The target is acetolactate synthase from Pseudomonas, possibly a single domain of it: MRYLIRAEIDADILCRLLNQFALQGHVPAEVESSRREDWLDIALRVNTLPRYRAEVIAQRMRGMVSVCSVDLHVQGAETVLSAT

The starting design is a 93-residue minibinder: SLPRTVTSMMRNLIFLHDEAAERAAKKAGVGDGVSLIKYSDESKAFFRNLLALAESLIREAEEEGEAEVNEDVIQLKEAKAEFRAKYEKVINN

The predicted pose of the binder on its target:
Amino acid sequence: MRYLIRAEIDADILCRLLNQFALQGHVPAEVESSRREDWLDIALRVNTLPRYRAEVIAQRMRGMVSVCSVDLHVQGAETVLSAT
Amino acid sequence: SLPRTVTSMMRNLIFLHDEAAERAAKKAGVGDGVSLIKYSDESKAFFRNLLALAESLIREAEEEGEAEVNEDVIQLKEAKAEFRAKYEKVINN
């Protein structure tokens, strides 16, 4: 499964996102971030969680300060959210 | 692989640190915004744990004789060095 996250530029934000998985004993398989003007686009791929747990974490991320949006993509549709 | 994953985490954390420092320096009208960045205790603990994990992975590869030929481990060594240099002061603040 893959999280596509848009957030404000904040040095602490990636650690807070990664801690959502670390507290449950999980490590994302891939981490990627880029800056777009005044925002960050962060992609996390996580293979170790059942869908229910992945959705709970997505909802917690959506409630975090500095997080603008979170899209969760399931197996078989692994793509970066298209900005085109 | 886990070494490639940890490399990616470290490089992305460094990237965010640099972007946040640039933004902070611009807002304050100074040349260096690094001292303006604040990290939570949870983030500092994460940095320490990530360093420990990187060191463990490198040690494992050295014991197997792979550390100088495995590209993922070579990249991890480089990322760890930069990560430690950037975050060692932050962790100790």

The site combines a helical face of the target, carrying Leu14, Cys15 and Leu18, with a strand running from Ala29 to Arg35. The binder's first helix lies along that strand and reaches the helical face, while a loop and its second helix cover target Ala11, Asp12, Cys15 and Leu18. Every structure and every effect on binding described here is computed, not measured. Each mutant is built on the incumbent, the best design so far, and compared with it.

The first mutant, E42H+F46T, is predicted to be neutral. In the binder's second helix, Thr46 keeps the phenylalanine's contact with target Cys15 but no longer reaches Leu18. Binder His42 rests against target Asn19, which the glutamate only grazed, and binder Ser40 gains a backbone hydrogen bond with target Asp12. Gains and losses may cancel, and the starting design stays.

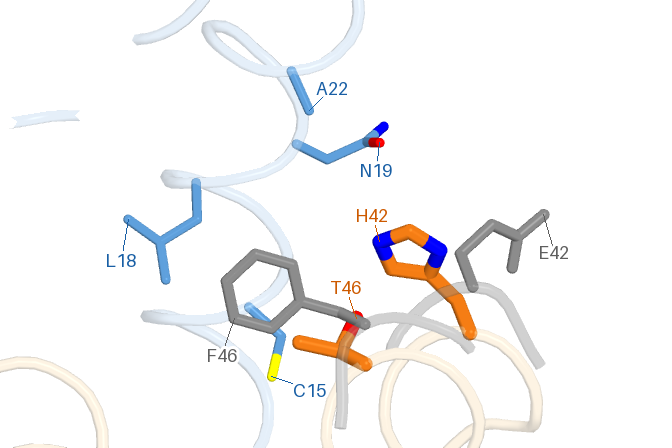
E42H+F46T, with old side chains in gray, new ones in orange, and target Cys15, Leu18, Asn19 and Ala22 in blue. Only one of the repeated predictions is pictured each time, with dashes for its possible hydrogen bonds; a bond that most other predictions lack is treated as absent in the text.

T5L, early in the first helix, is also predicted to be neutral. The threonine's hydrogen bond to the backbone of target Ala29 gives way to a nonpolar contact with target Val27, apparently an even trade.

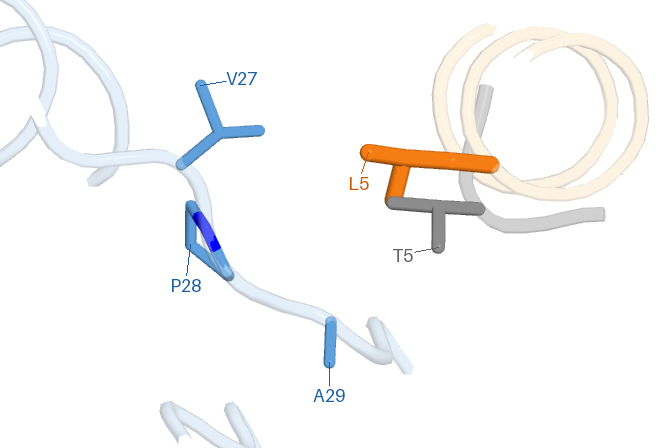
T5L beside target Val27, Pro28 and Ala29.

For L16V+E22A, the predicted effect is strongly deleterious. In the incumbent's first helix, Leu16 sits against target Leu14 and Leu40, and Glu22 forms a salt bridge with target Arg35. The mutant cannot be placed reliably on the target, so there are no new contacts to read, and neither substitution can be blamed alone.

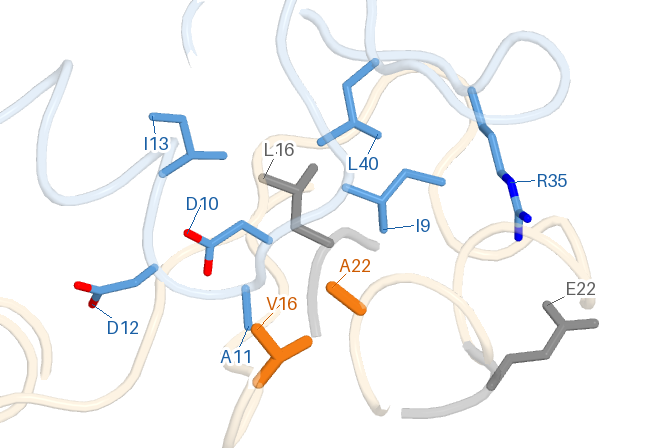
L16V+E22A laid onto the incumbent's pose, near target Ala11, Arg35 and Leu40.

S8Q+M9Q is predicted to make little difference. Binder Gln8 hydrogen-bonds to the backbone of target Val31, as the serine did. Binder Gln9 leaves the methionine's partners, target Val27 and Val31, for target Leu18. Further along, binder Leu16 picks up target Asp10 and Ala11, which may help compensate.

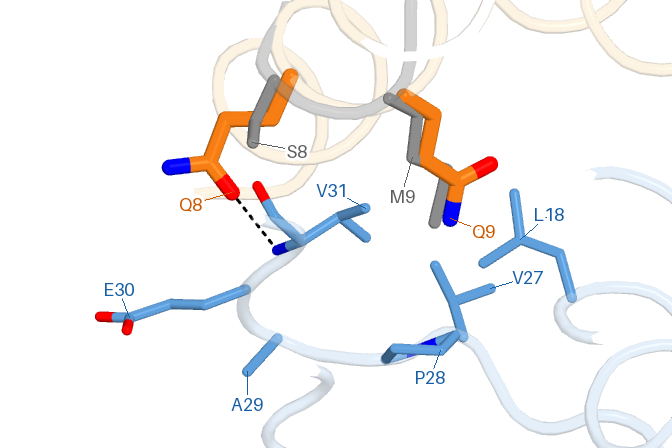
S8Q+M9Q with target Leu18 and the stretch from Val27 to Val31.

F15R is predicted to be deleterious. Binder Phe15 lies across Ser33, Ser34 and Arg35 of the target strand. Arginine replaces that broad contact with a hydrogen bond to the backbone of target Ser33, and the salt bridge from binder Glu19 to target Arg35 disappears. A flat ring probably covers this surface better than a flexible, charged chain.

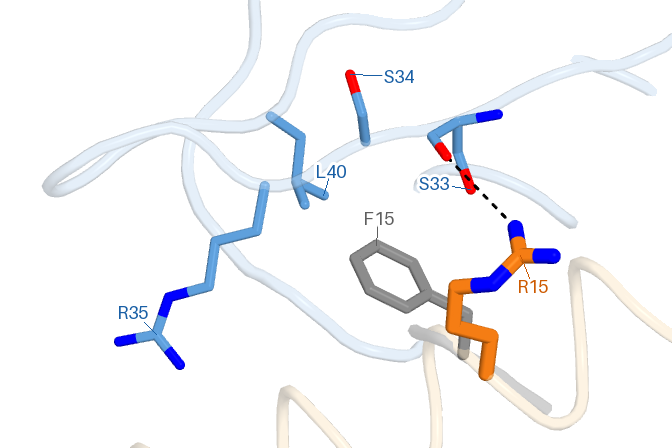
F15R beside target Ser33, Ser34, Arg35 and Leu40.

The prediction for N12S is neutral. From the first helix, Asn12 hydrogen-bonds to the backbone of target Val31 and Ser33, and to the Ser33 side chain. Serine gives up the Ser33 backbone bond and a contact with target Glu32 but keeps the other bonds, while binder Ser8 settles against target Val31. A small polar group seems sufficient here.

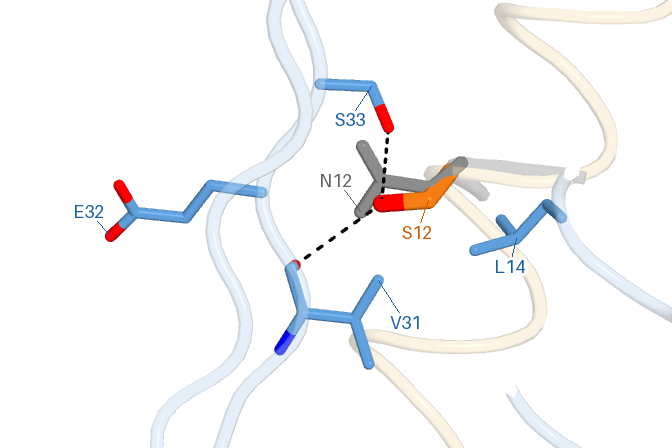
N12S with target Leu14, Val31, Glu32 and Ser33.

F15S has a deleterious predicted effect. The serine makes no lasting contact with the target, leaving the strand from Ser33 to Arg35 without the ring's cover. Since a long charged residue and a small uncharged one both fall short, lost packing is the likeliest shared cause.

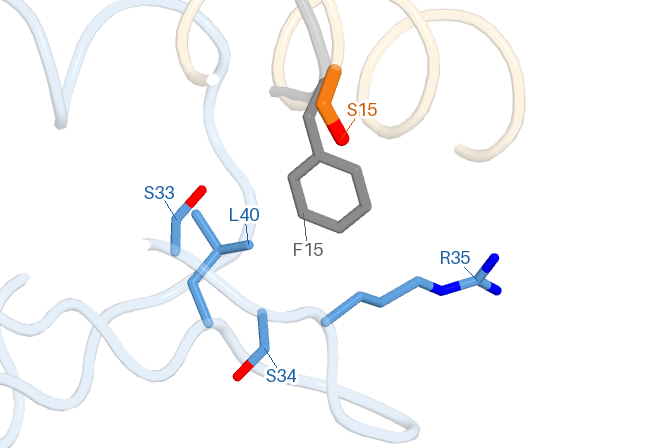
F15S beside target Ser33, Ser34, Arg35 and Leu40.

N12Y is predicted to be strongly deleterious. Where the asparagine bonded closely to target Val31 and Ser33, tyrosine yields no trustworthy bound arrangement. There is probably too little room for a ring between the binder's helix and the target's strand.

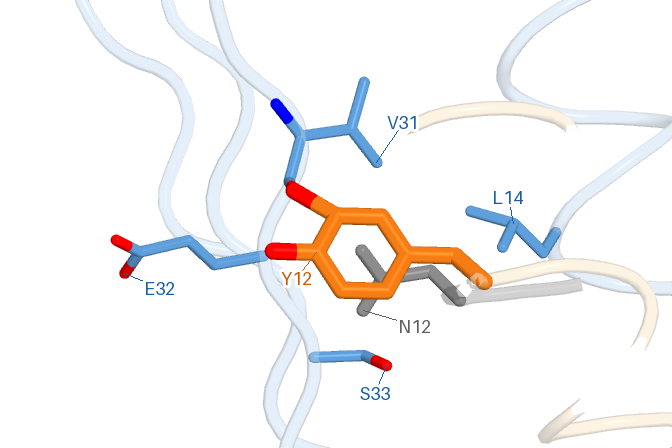
N12Y with target Leu14, Val31, Glu32 and Ser33.

T5A+I37L is predicted to be beneficial and becomes the incumbent. Binder Ala5 nestles against target Ala29 instead of hydrogen-bonding to its backbone. In the binder's loop, Leu37 presses on target Ala11, which isoleucine hardly reached. Binder Leu2 also gains target Val27, and binder Leu16 gains target Asp10 and Ala11. Closer packing at both ends of the site may be the reason, though the credit cannot be divided between the substitutions.

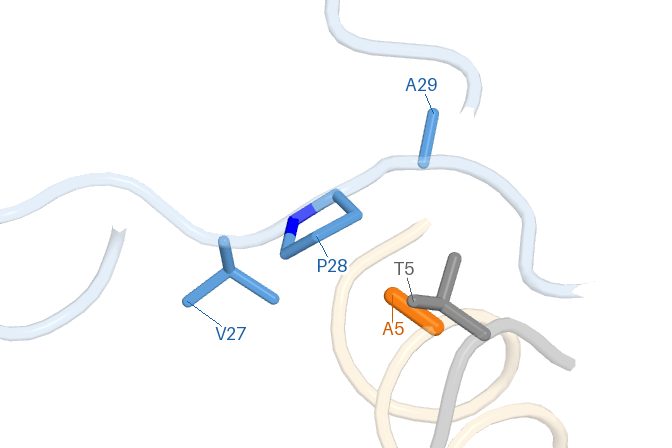
T5A beside target Val27, Pro28 and Ala29.

On this new background, E22A is predicted to be neutral. Alanine loses the salt bridge to target Arg35 and finds no stable replacement. That bridge appears dispensable, perhaps because binder Glu19 pairs with the same arginine. The incumbent keeps Glu22.

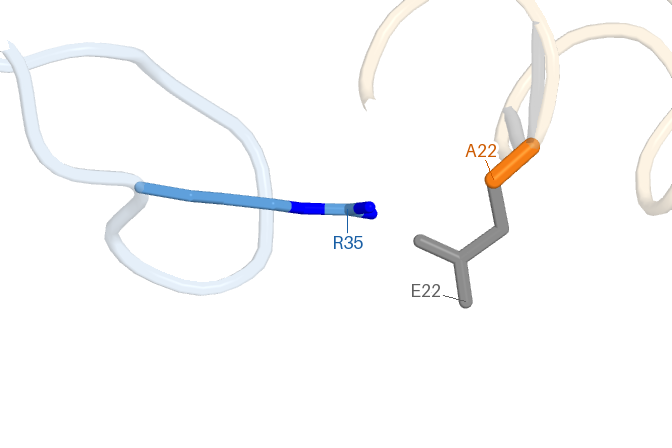
E22A and target Arg35.

With N12Q, the prediction is deleterious. Glutamine still touches target Val31 and Glu32 and bonds to Ser33, but it loses the hydrogen bond to the Val31 backbone that both asparagine and serine make. Hydrogen bonds depend closely on geometry, and the extra methylene may carry the amide past its partner.

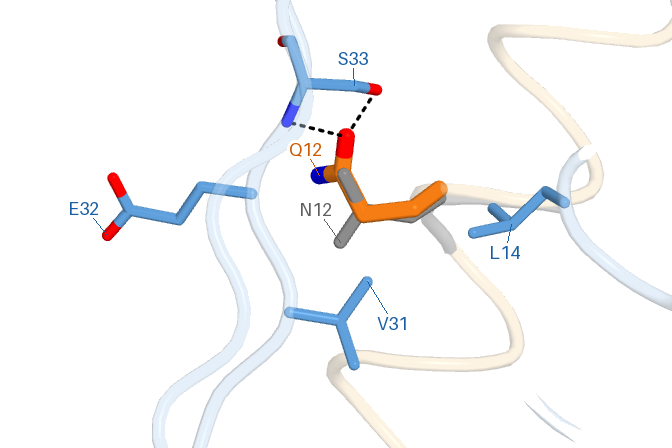
N12Q with target Leu14, Val31, Glu32 and Ser33.

The loop substitution Y39K is predicted to be strongly deleterious. Binder Tyr39 covers target Ala11, whereas lysine holds on to nothing, despite the negative charge of nearby target Asp12. Binder Leu16 also loses target Asp10, and binder Glu22 loses its bridge to target Arg35. The ring may help seat this whole end of the binder.

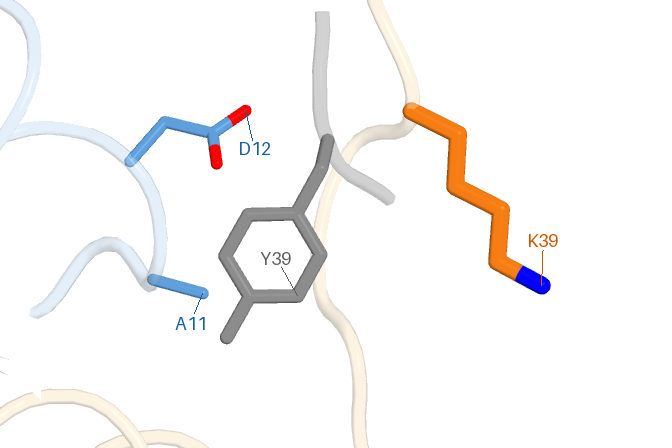
Y39K near target Ala11 and Asp12.

L16V by itself is predicted to be beneficial, and it is carried forward. Valine keeps the leucine's nonpolar partners, target Ala11, Leu14 and Leu40, and drops the contact with target Asp10. It may fit this hydrophobic patch more comfortably, although the contacts show no clear gain. Neither half of L16V+E22A has now been deleterious alone, so that earlier result may reflect the pairing itself or the absence of T5A+I37L.

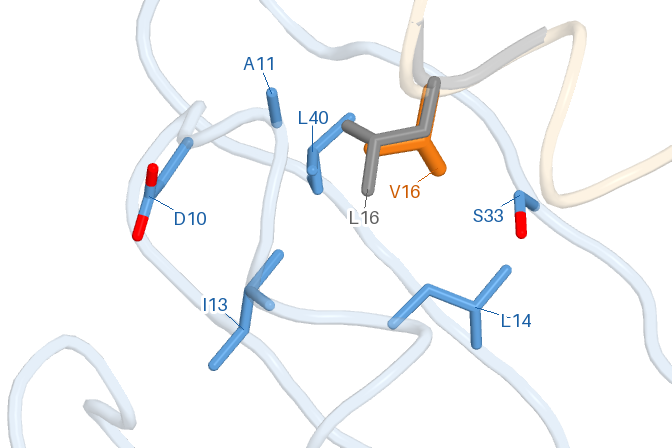
L16V among target Asp10, Ala11, Leu14 and Leu40.

A strongly deleterious effect is predicted for L13Y. Binder Leu13 points from the first helix at target Leu14, Cys15 and Leu18. Tyrosine keeps those partners and adds a hydrogen bond to the Cys15 backbone, but binder Val16 loses target Ala11 and binder Phe47 loses target Cys15. The larger ring plausibly wedges its neighbors away, at a cost the new bond cannot repay.

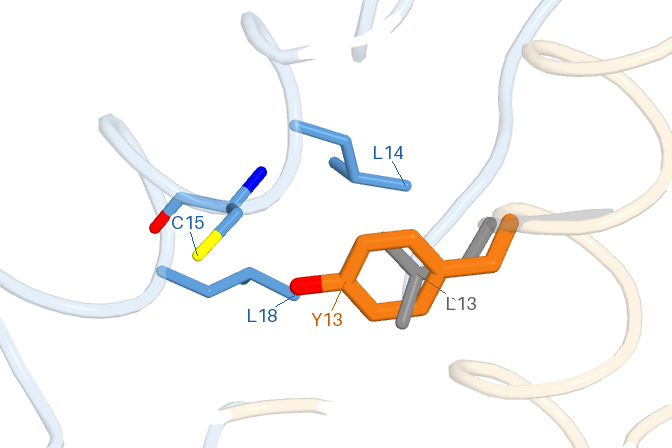
L13Y against target Leu14, Cys15 and Leu18.

E19D, in the first helix, is predicted to be deleterious. Aspartate retains both the packing and the salt bridge with target Arg35, and binder Arg23 even gains hydrogen bonds to the backbone of target Arg36 and Glu37. The contacts do not explain why the shorter acid fares worse.

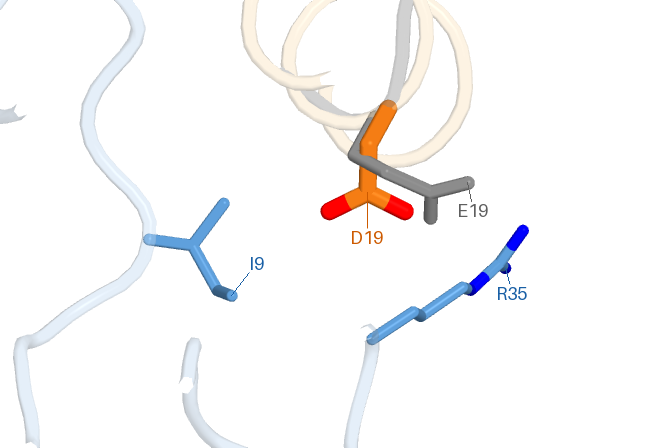
E19D with target Ile9 and Arg35.

S8Y comes out neutral in the prediction. The serine's hydrogen bond to the backbone of target Val31 is exchanged for a ring lying along target Ala29, Glu30 and Val31. Binder position 8 seems to have room that position 12, a helical turn away, lacks.

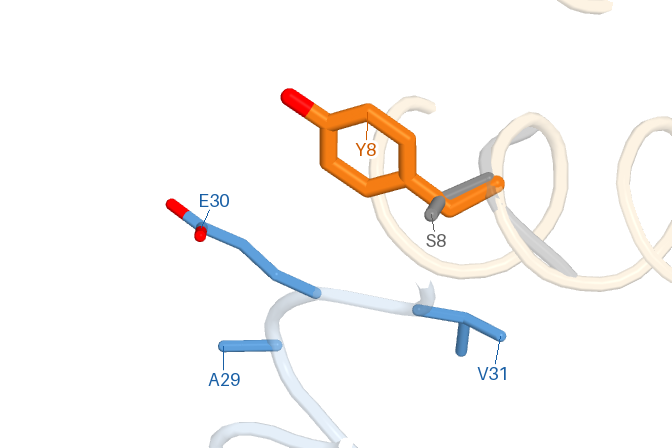
S8Y along target Ala29, Glu30 and Val31.

V16I is predicted to be neutral as well, so valine stays. Isoleucine keeps target Ala11, Leu14 and Leu40 and extends to target Ser33 and Ile42, without a clear return on the added contact. Valine and isoleucine both branch at the beta carbon, unlike leucine, which suggests that shape matters more than size here.

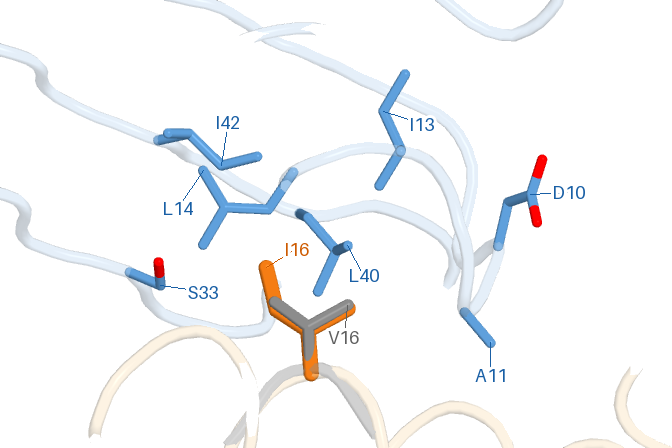
V16I among target Ala11, Leu14, Ser33, Leu40 and Ile42.

F47L, in the second helix, is predicted to be beneficial and joins the incumbent. Leucine touches target Cys15 just as phenylalanine did. Binder Tyr39 now reaches that cysteine too, while binder Ser40 loses its hydrogen bond to target Asp12. The smaller side chain may let the loop close more snugly around target Cys15.

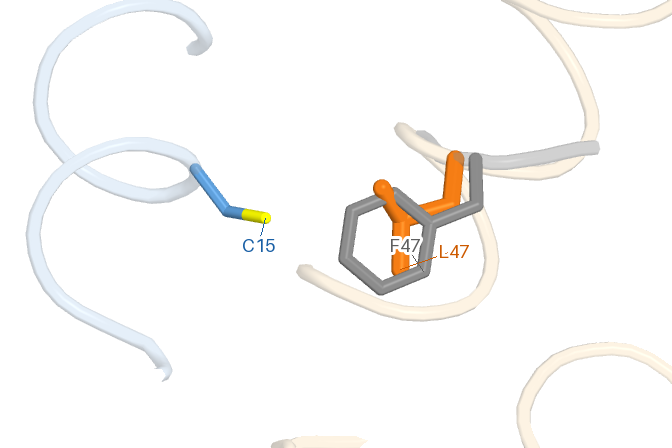
F47L beside target Cys15.

L13S+F15I is predicted to be strongly deleterious. Binder Leu13 had covered target Leu14, Cys15 and Leu18, and binder Phe15 had covered target Ser33 and Ser34. The mutant has no dependable placement on the target. Disturbing the packing on helix and strand together may be too much, but the share of each substitution is unknown.

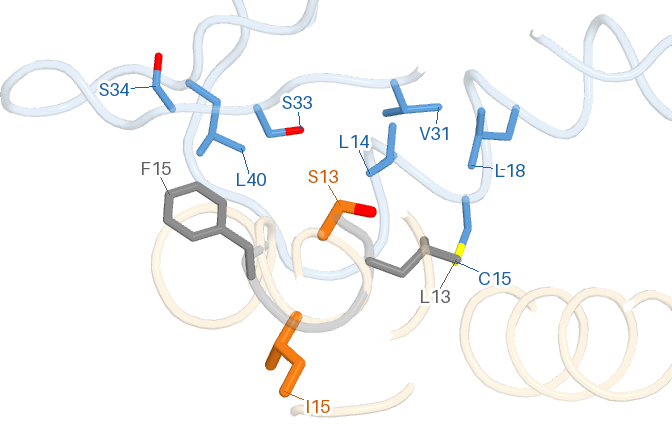
L13S+F15I laid onto the incumbent's pose, near target Leu14, Cys15, Leu18, Ser33 and Ser34.

The best design overall carries T5A+L16V+I37L+F47L. It has a confidently modelled interface and is predicted to bind far better than the start.

Its sequence is: SLPRAVTSMMRNLIFVHDEAAERAAKKAGVGDGVSLLKYSDESKAFLRNLLALAESLIREAEEEGEAEVNEDVIQLKEAKAEFRAKYEKVINN

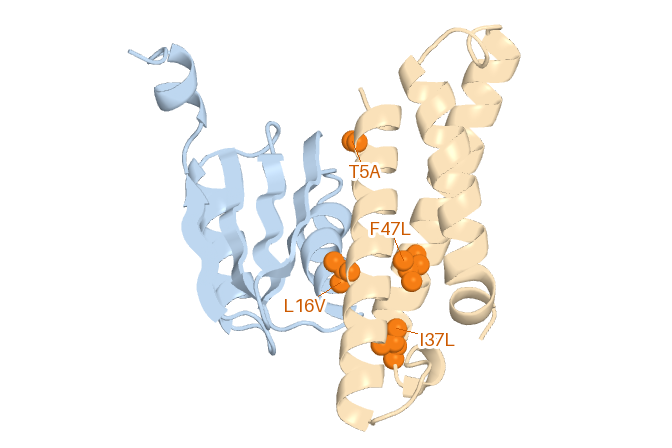
The final complex, with the target in pale blue, the binder in pale orange, and the side chains changed by T5A+L16V+I37L+F47L as orange spheres.

Against this target, the predictions favor nonpolar side chains of moderate size over its Ala11, Leu14, Cys15 and Leu18. On the binder, that means leucine at 13 and 47, valine or isoleucine at 16, and a tyrosine at 39 in the loop, with Ala5 and Leu37 favored as a pair. Along the target strand, they favor a short hydrogen-bonding residue at binder position 12, asparagine or serine, together with phenylalanine at 15 and glutamate rather than aspartate at 19, facing target Arg35.

Binder positions 8, 9, 22, 42 and 46 look more forgiving, although 9, 42 and 46 were changed only in double mutants, and alanine at 22 was tolerated only on its own. The changes to avoid, by these predictions, are a longer or bulkier residue at 12, tyrosine at 13, and a small polar or positively charged side chain in place of the rings at 15 and 39.